User: The target is ribosomal protein L7/L12 from Oxalobacteraceae, possibly a single domain of it: MNIQSTPEMDIFIKDAYVRKLTIVETIKLVRERFQISLAQAKDVVSNHPSWQLVVEASAPLKSEIERALSTELGKEQL

The starting design is an 84-residue minibinder: KSKKVVKLFESIAKKLAKSKSKGRSSSLFKFLKEQIHQVDDEQAKEKLIEDIKFFEELPEEEFDEDIFIDFMTYMLISFFELLS

The two are predicted to dock like this:
Amino acid sequence: MNIQSTPEMDIFIKDAYVRKLTIVETIKLVRERFQISLAQAKDVVSNHPSWQLVVEASAPLKSEIERALSTELGKEQL
Amino acid sequence: KSKKVVKLFESIAKKLAKSKSKGRSSSLFKFLKEQIHQVDDEQAKEKLIEDIKFFEELPEEEFDEDIFIDFMTYMLISFFELLS
């Protein structure tokens, strides 16, 4: 279930970026602090303007993992 | 170094494909812990180990393939920066 970020969440997420935490650490902290699911925490952090460059930099690697997974699942189907 | 990270991704994808029915695999987490031993920075190594333990302990209802792929991507970006 998708949620909208609140002003409090936005400040917390920006502070984590300023403190130089990793995006994984930030997602874990948001999940704990605001008592939301991991998927919801990932959504609000990865859509946060402060983290945009990190998310954009990860896209090629994510595509490589997805492609490799699709290839391996295709081999199992054969 | 980039090629080493790509090879790691390929190995992870193969293990994930073999473990699809559970969504998590102890052999996958064991493999990840073994790869982390190649990191020279002890503080960075400890952070990566903590992230792996987080996923090992994650409730089954919160774990899915998309979440795992996203987190693996983010962890490996951090891992790559530490190796470069």

Where does it sit?

Expert: On a largely helical surface, where the target's nonpolar V24, L38, L61 and I65 lie among charged residues such as K28, R31, K42 and E72. All structures and binding effects here come from prediction, not laboratory measurement.

User: The first variant changes the binder's F to Y at position 54, I to T at 69 and Y to H at 74. The originals touch the target's K28, R31 and L38; I65 and L69; and I23 and S58, respectively. Is the target predicted to be bound less tightly?

Expert: No, about equally tightly in the prediction, so the starting design stays. Y54 trades target L38 for a hydrogen bond to R31, while T69 keeps only I65 and H74 only I23. New salt bridges from binder D66 may offset the losses.

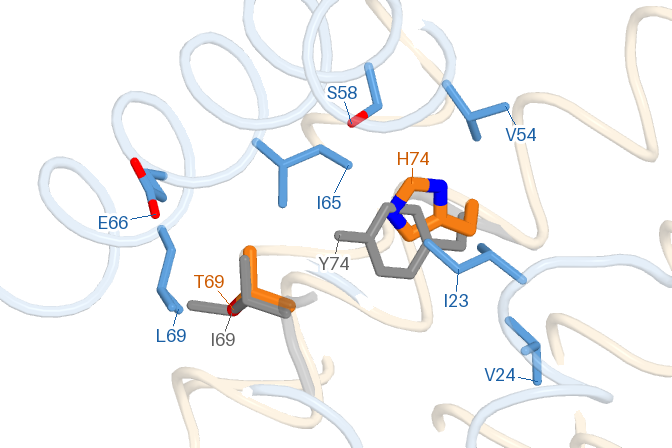
Y to H at 74 and I to T at 69 near target I23 and I65, with old side chains gray, new ones orange and target residues blue. In every panel, a dashed line is a polar contact in that particular model; the discussion ignores those that don't recur across predictions.

User: Would F to L at position 9, with S to K at 21, likely compromise the predicted hold? In helix 1, F9 lies against target L61 and I65; S21 has no steady partner.

Expert: Unlikely; the predicted hold tightens, making this the best design so far. L9 meets target L61 and E64, while K21 has no lasting contact. Leucine may fit better than a ring, but neither mutation is isolated.

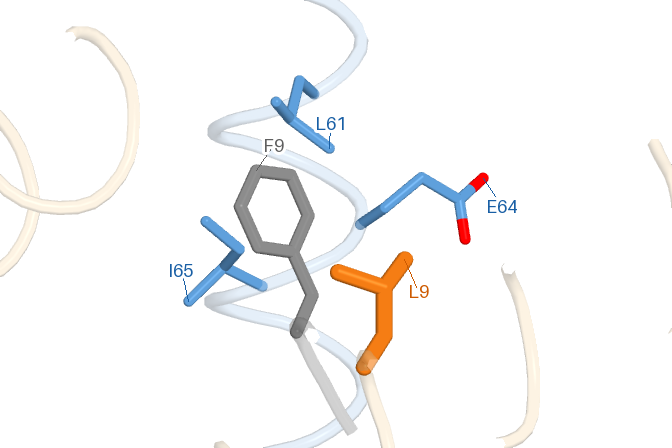
F to L at 9, beside target L61, E64 and I65.

User: Does computed binding go down with F to I at position 54 and D to Y at 70? F54 rests on target K28, R31 and L38, and D70 pairs with K42 and K62.

Expert: Yes, predicted binding drops. I54 touches target V24 and K28 instead. Y70 still reaches both lysines but cannot form salt bridges, a likely cost.

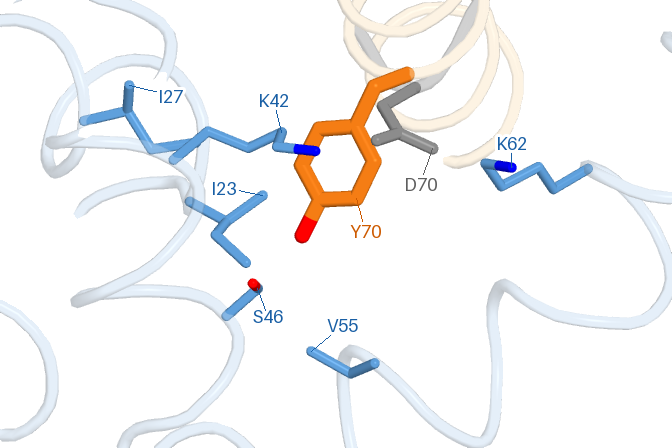
D to Y at 70, near target K42 and K62.

User: True or false: A to V at position 13, with F to D at 54, is expected to outperform the best design so far. A13 touches target A68, and F54 the same patch as before.

Expert: False, it is predicted to underperform. V13 adds target L69 and E72, but D54 keeps only K28. That salt bridge may be a poor substitute for the ring's packing.

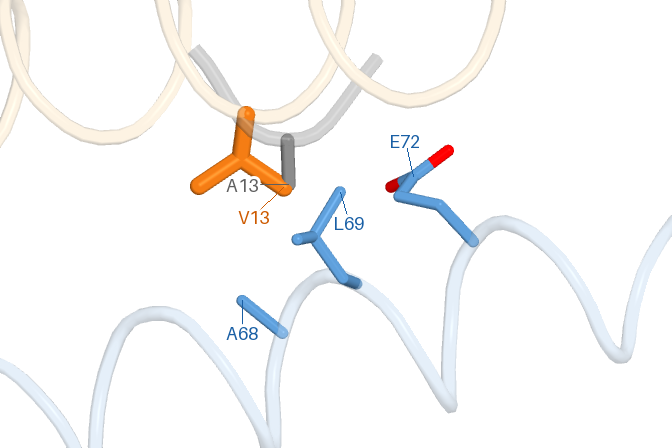
A to V at 13, by target A68, L69 and E72.

User: Would you keep or drop L to Y at position 9 with E to D at 62? L9 contacts target L61 and E64; E62, in a loop, pairs with R31.

Expert: Drop it; predicted binding suffers. Both new residues keep the same partners, so the contacts don't explain the decline.

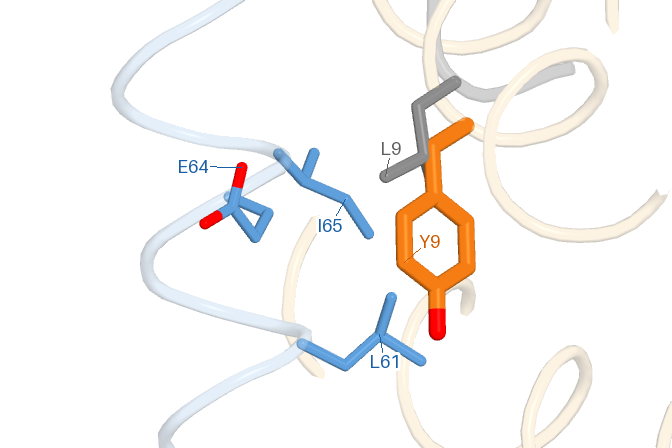
L to Y at 9, near target L61 and E64.

User: True or false: K to R at position 14, with E to K at 62, weakens modelled binding. K14 lies against target E72, and E62 has its salt bridge to R31.

Expert: True, by the prediction. R14 retains target E72, but K62 puts a positive charge beside R31, probably turning attraction into repulsion.

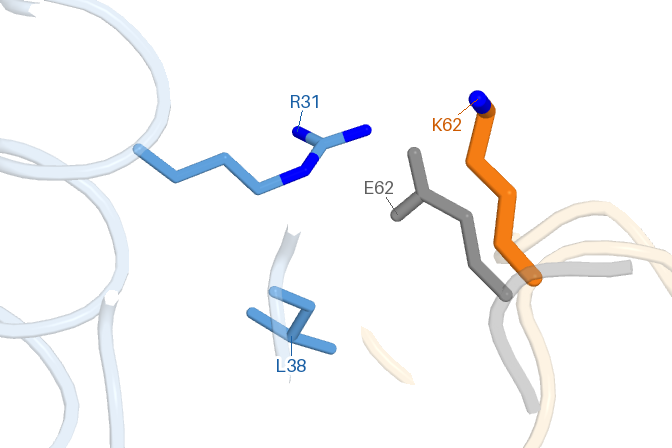
E to K at 62, near target R31 and L38.

User: Is the target expected to be bound less tightly after F to I at position 54 and F to M at 79? F54 covers target K28, R31 and L38; F79 has no steady contact.

Expert: Yes, less tightly in the model. I54 reaches only target K28, M79 finds no partner, and binder D51 loses its salt bridge. Since only the tyrosine variant holds level, position 54 seems to favor a ring.

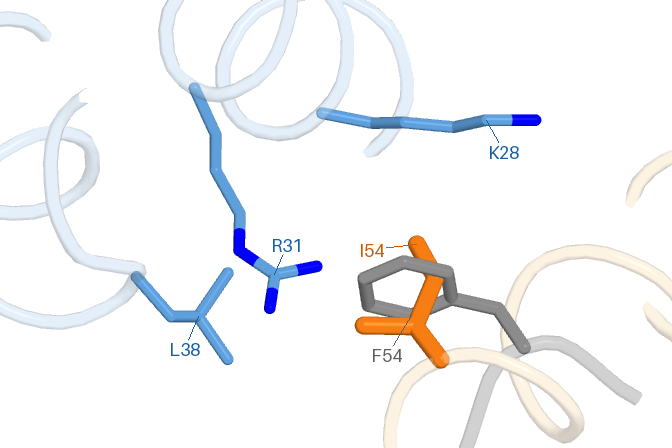
F to I at 54, facing target K28, R31 and L38.

User: Would I to V at position 67, with L to M at 83, compromise the modelled hold? In helix 4, I67 touches target L38, A39 and K42; L83 has no regular partner.

Expert: Unlikely; the predicted hold is far tighter, and this becomes the best design so far. V67 keeps target L38 and A39, M83 makes no steady contact, and binder F55 now reaches L38. The smaller valine may let the helices settle closer, though either mutation could be responsible.

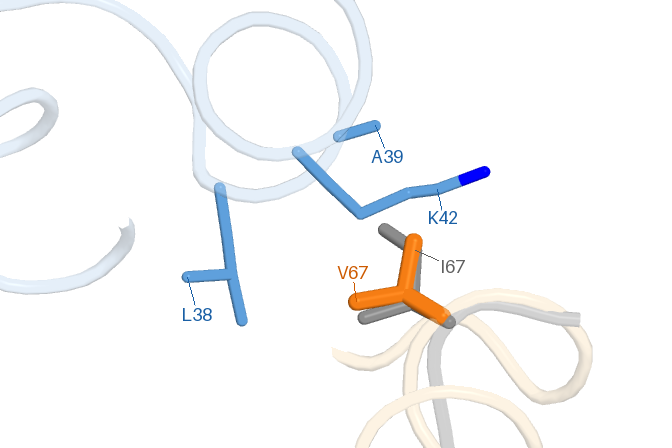
I to V at 67, beside target L38, A39 and K42.

User: Is binding expected to go down with L to V at position 16 and T to V at 73? L16 grazes target L69, while T73 sits against S58, L61 and K62.

Expert: Yes, predicted binding falls sharply. Both valines keep those partners, so the contacts explain little. Threonine's hydroxyl or leucine's support of the fold may matter.

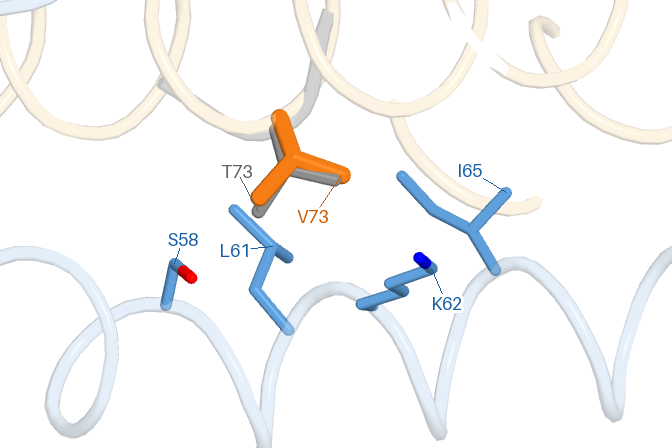
T to V at 73, among target S58, L61 and K62.

User: True or false: A to V at position 17, with E to T at 50, is predicted to outperform the best design so far. A17 touches target E72 and L73; E50 just brushes K28.

Expert: False, the prediction is roughly a tie, so neither mutation is kept. Their partners are unchanged, suggesting some tolerance at both positions.

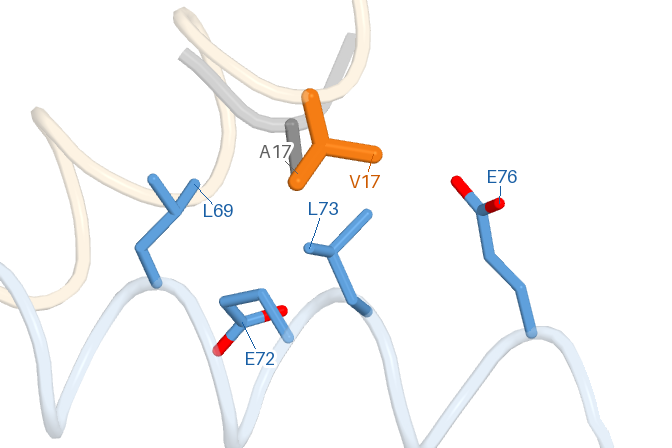
A to V at 17, by target E72 and L73.

User: Keep or drop L to E at position 9 with K to N at 14? L9 rests on target L61, and K14 on E72.

Expert: Drop it; predicted binding suffers badly. E9 brings a negative charge beside target E64, and N14 loses E72. Both plausibly hurt on this acidic stretch.

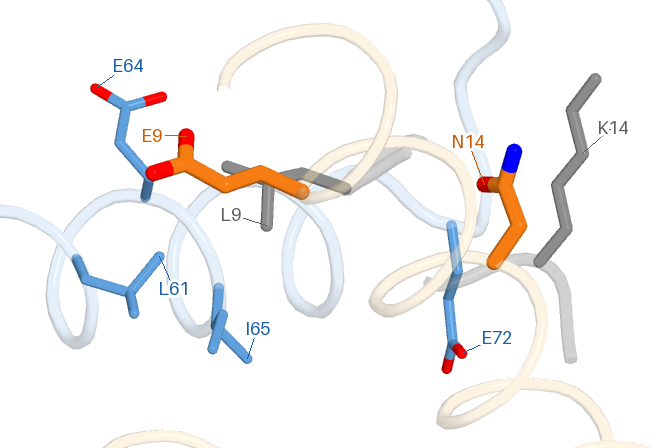
L to E at 9 and K to N at 14, near target L61, E64 and E72.

User: True or false: L to F at position 16, D to Y at 51 and I to Y at 69 weaken computed binding. L16 skims target L69, D51 touches V24 and pairs with K28, and I69 touches K62.

Expert: True, greatly so in the prediction. F16 presses on target L69, Y51 keeps V24 but loses K28, and Y69 hydrogen-bonds to the backbone of I65 and E66. Despite the added contacts, these rings may be too bulky.

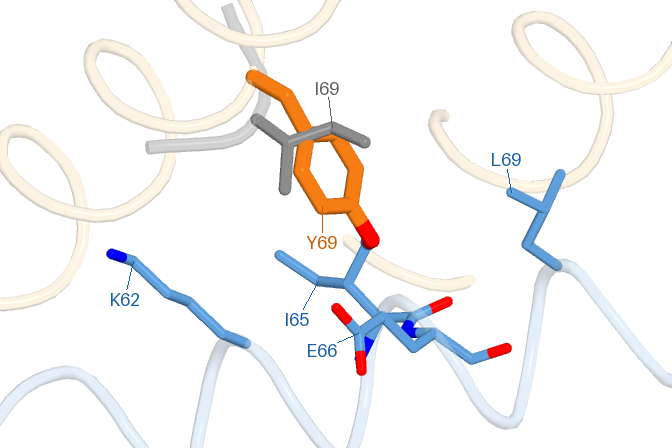
I to Y at 69, near target K62, I65 and E66.

User: Is the target predicted to be bound less tightly after K to E at position 47 and Y to R at 74? K47 pairs with target E25; Y74 nestles against I23, V24 and S58.

Expert: Yes, far less tightly, as modelled. Both new residues reach only target T22, E47 just faintly. Losing the salt bridge and putting charge in a largely nonpolar spot probably both cost.

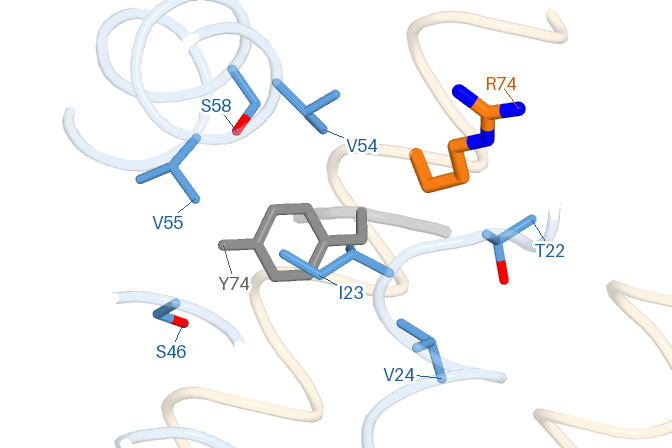
Y to R at 74, near target T22, I23, V24 and S58.

User: Would D to N at position 51, F to L at 71 and I to N at 77 compromise the computed hold? D51 meets target V24 and K28, F71 meets V24 and I27, and I77 meets S58 and L61.

Expert: Unlikely; the predicted hold tightens, and this is now the best design so far. N51 hydrogen-bonds to target K28, L71 shifts to L38, and N77 keeps its partners while bonding to A57's backbone. The hydrogen bonds may help, but no mutation can be credited alone.

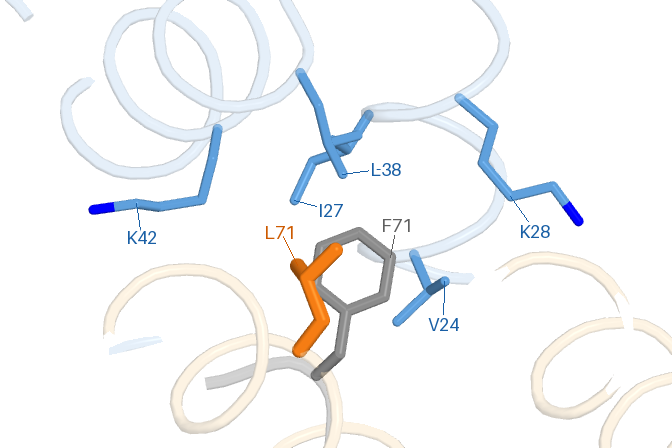
F to L at 71, among target V24, I27 and L38.

User: Does modelled binding go down with K to M at position 1 and L to F at 58? Both are loop residues, K1 grazing target E64 and L58 grazing R31 and L38.

Expert: Yes, steeply in the prediction. M1 has no steady contact. F58 leans on target R31 and L38, but binder K47 and N51 lose their bonds to E25 and K28, so the ring may displace helix 3.

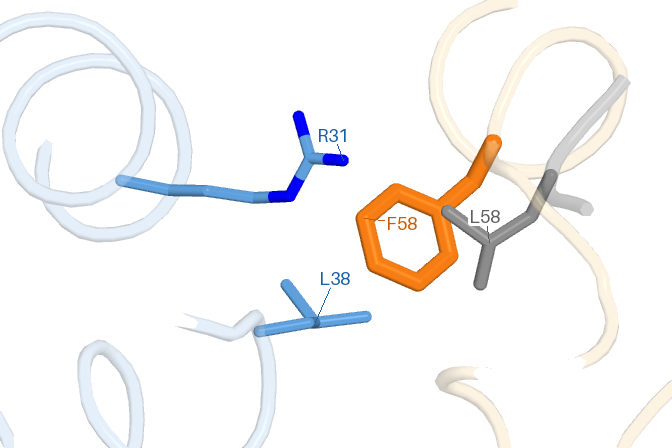
L to F at 58, beside target R31 and L38.

User: True or false: K to N at position 14, with K to Y at 21, is expected to outperform the best design so far. K14 touches target E72, and K21 now pairs with E76.

Expert: False, it is predicted to do far worse. N14 still touches target E72, while Y21 swaps the salt bridge for contact with L73. Removing positive charge near these glutamates is the likely cost.

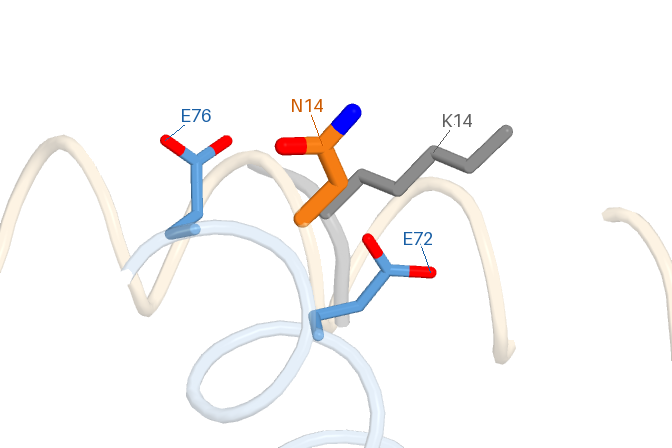
K to N at 14, near target E72 and E76.

User: Which design is best overall?

Expert: The one with L9, K21, N51, V67, L71, N77 and M83. It is predicted to bind far better than the start, with a confidently modelled interface: KSKKVVKLLESIAKKLAKSKKKGRSSSLFKFLKEQIHQVDDEQAKEKLIENIKFFEELPEEEFDEDVFIDLMTYMLNSFFELMS

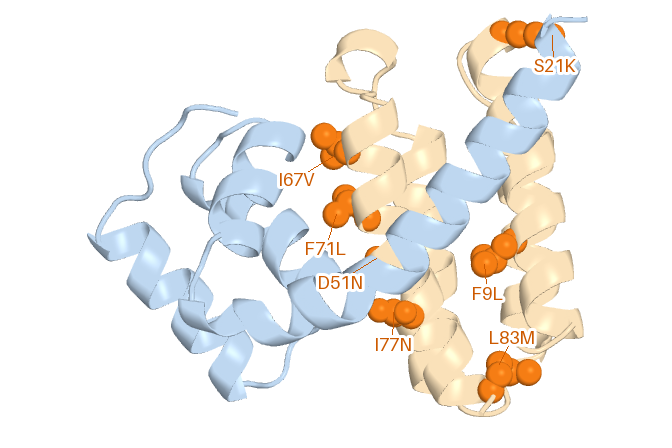
The final complex, target pale blue and binder pale orange, with side chains that differ from the start as orange spheres.

User: What does this target want from a binder?

Expert: The predictions favor a ring at binder position 54 over target K28 and L38, modest nonpolar side chains at 9, 67 and 71, and T73 and Y74 near target S58. Asparagines at 51 and 77 supply hydrogen bonds. Charges should complement the target: binder lysines at 14, 21 and 47 face E72, E76 and E25, while binder E62 faces R31 and D70 faces K42 and K62.

The predictions disfavor like charges side by side, arginine at 74, valine at 73, and added rings at 9, 16, 51, 58, 69 or 70. These mutations all come in combinations, so each individual preference remains an inference.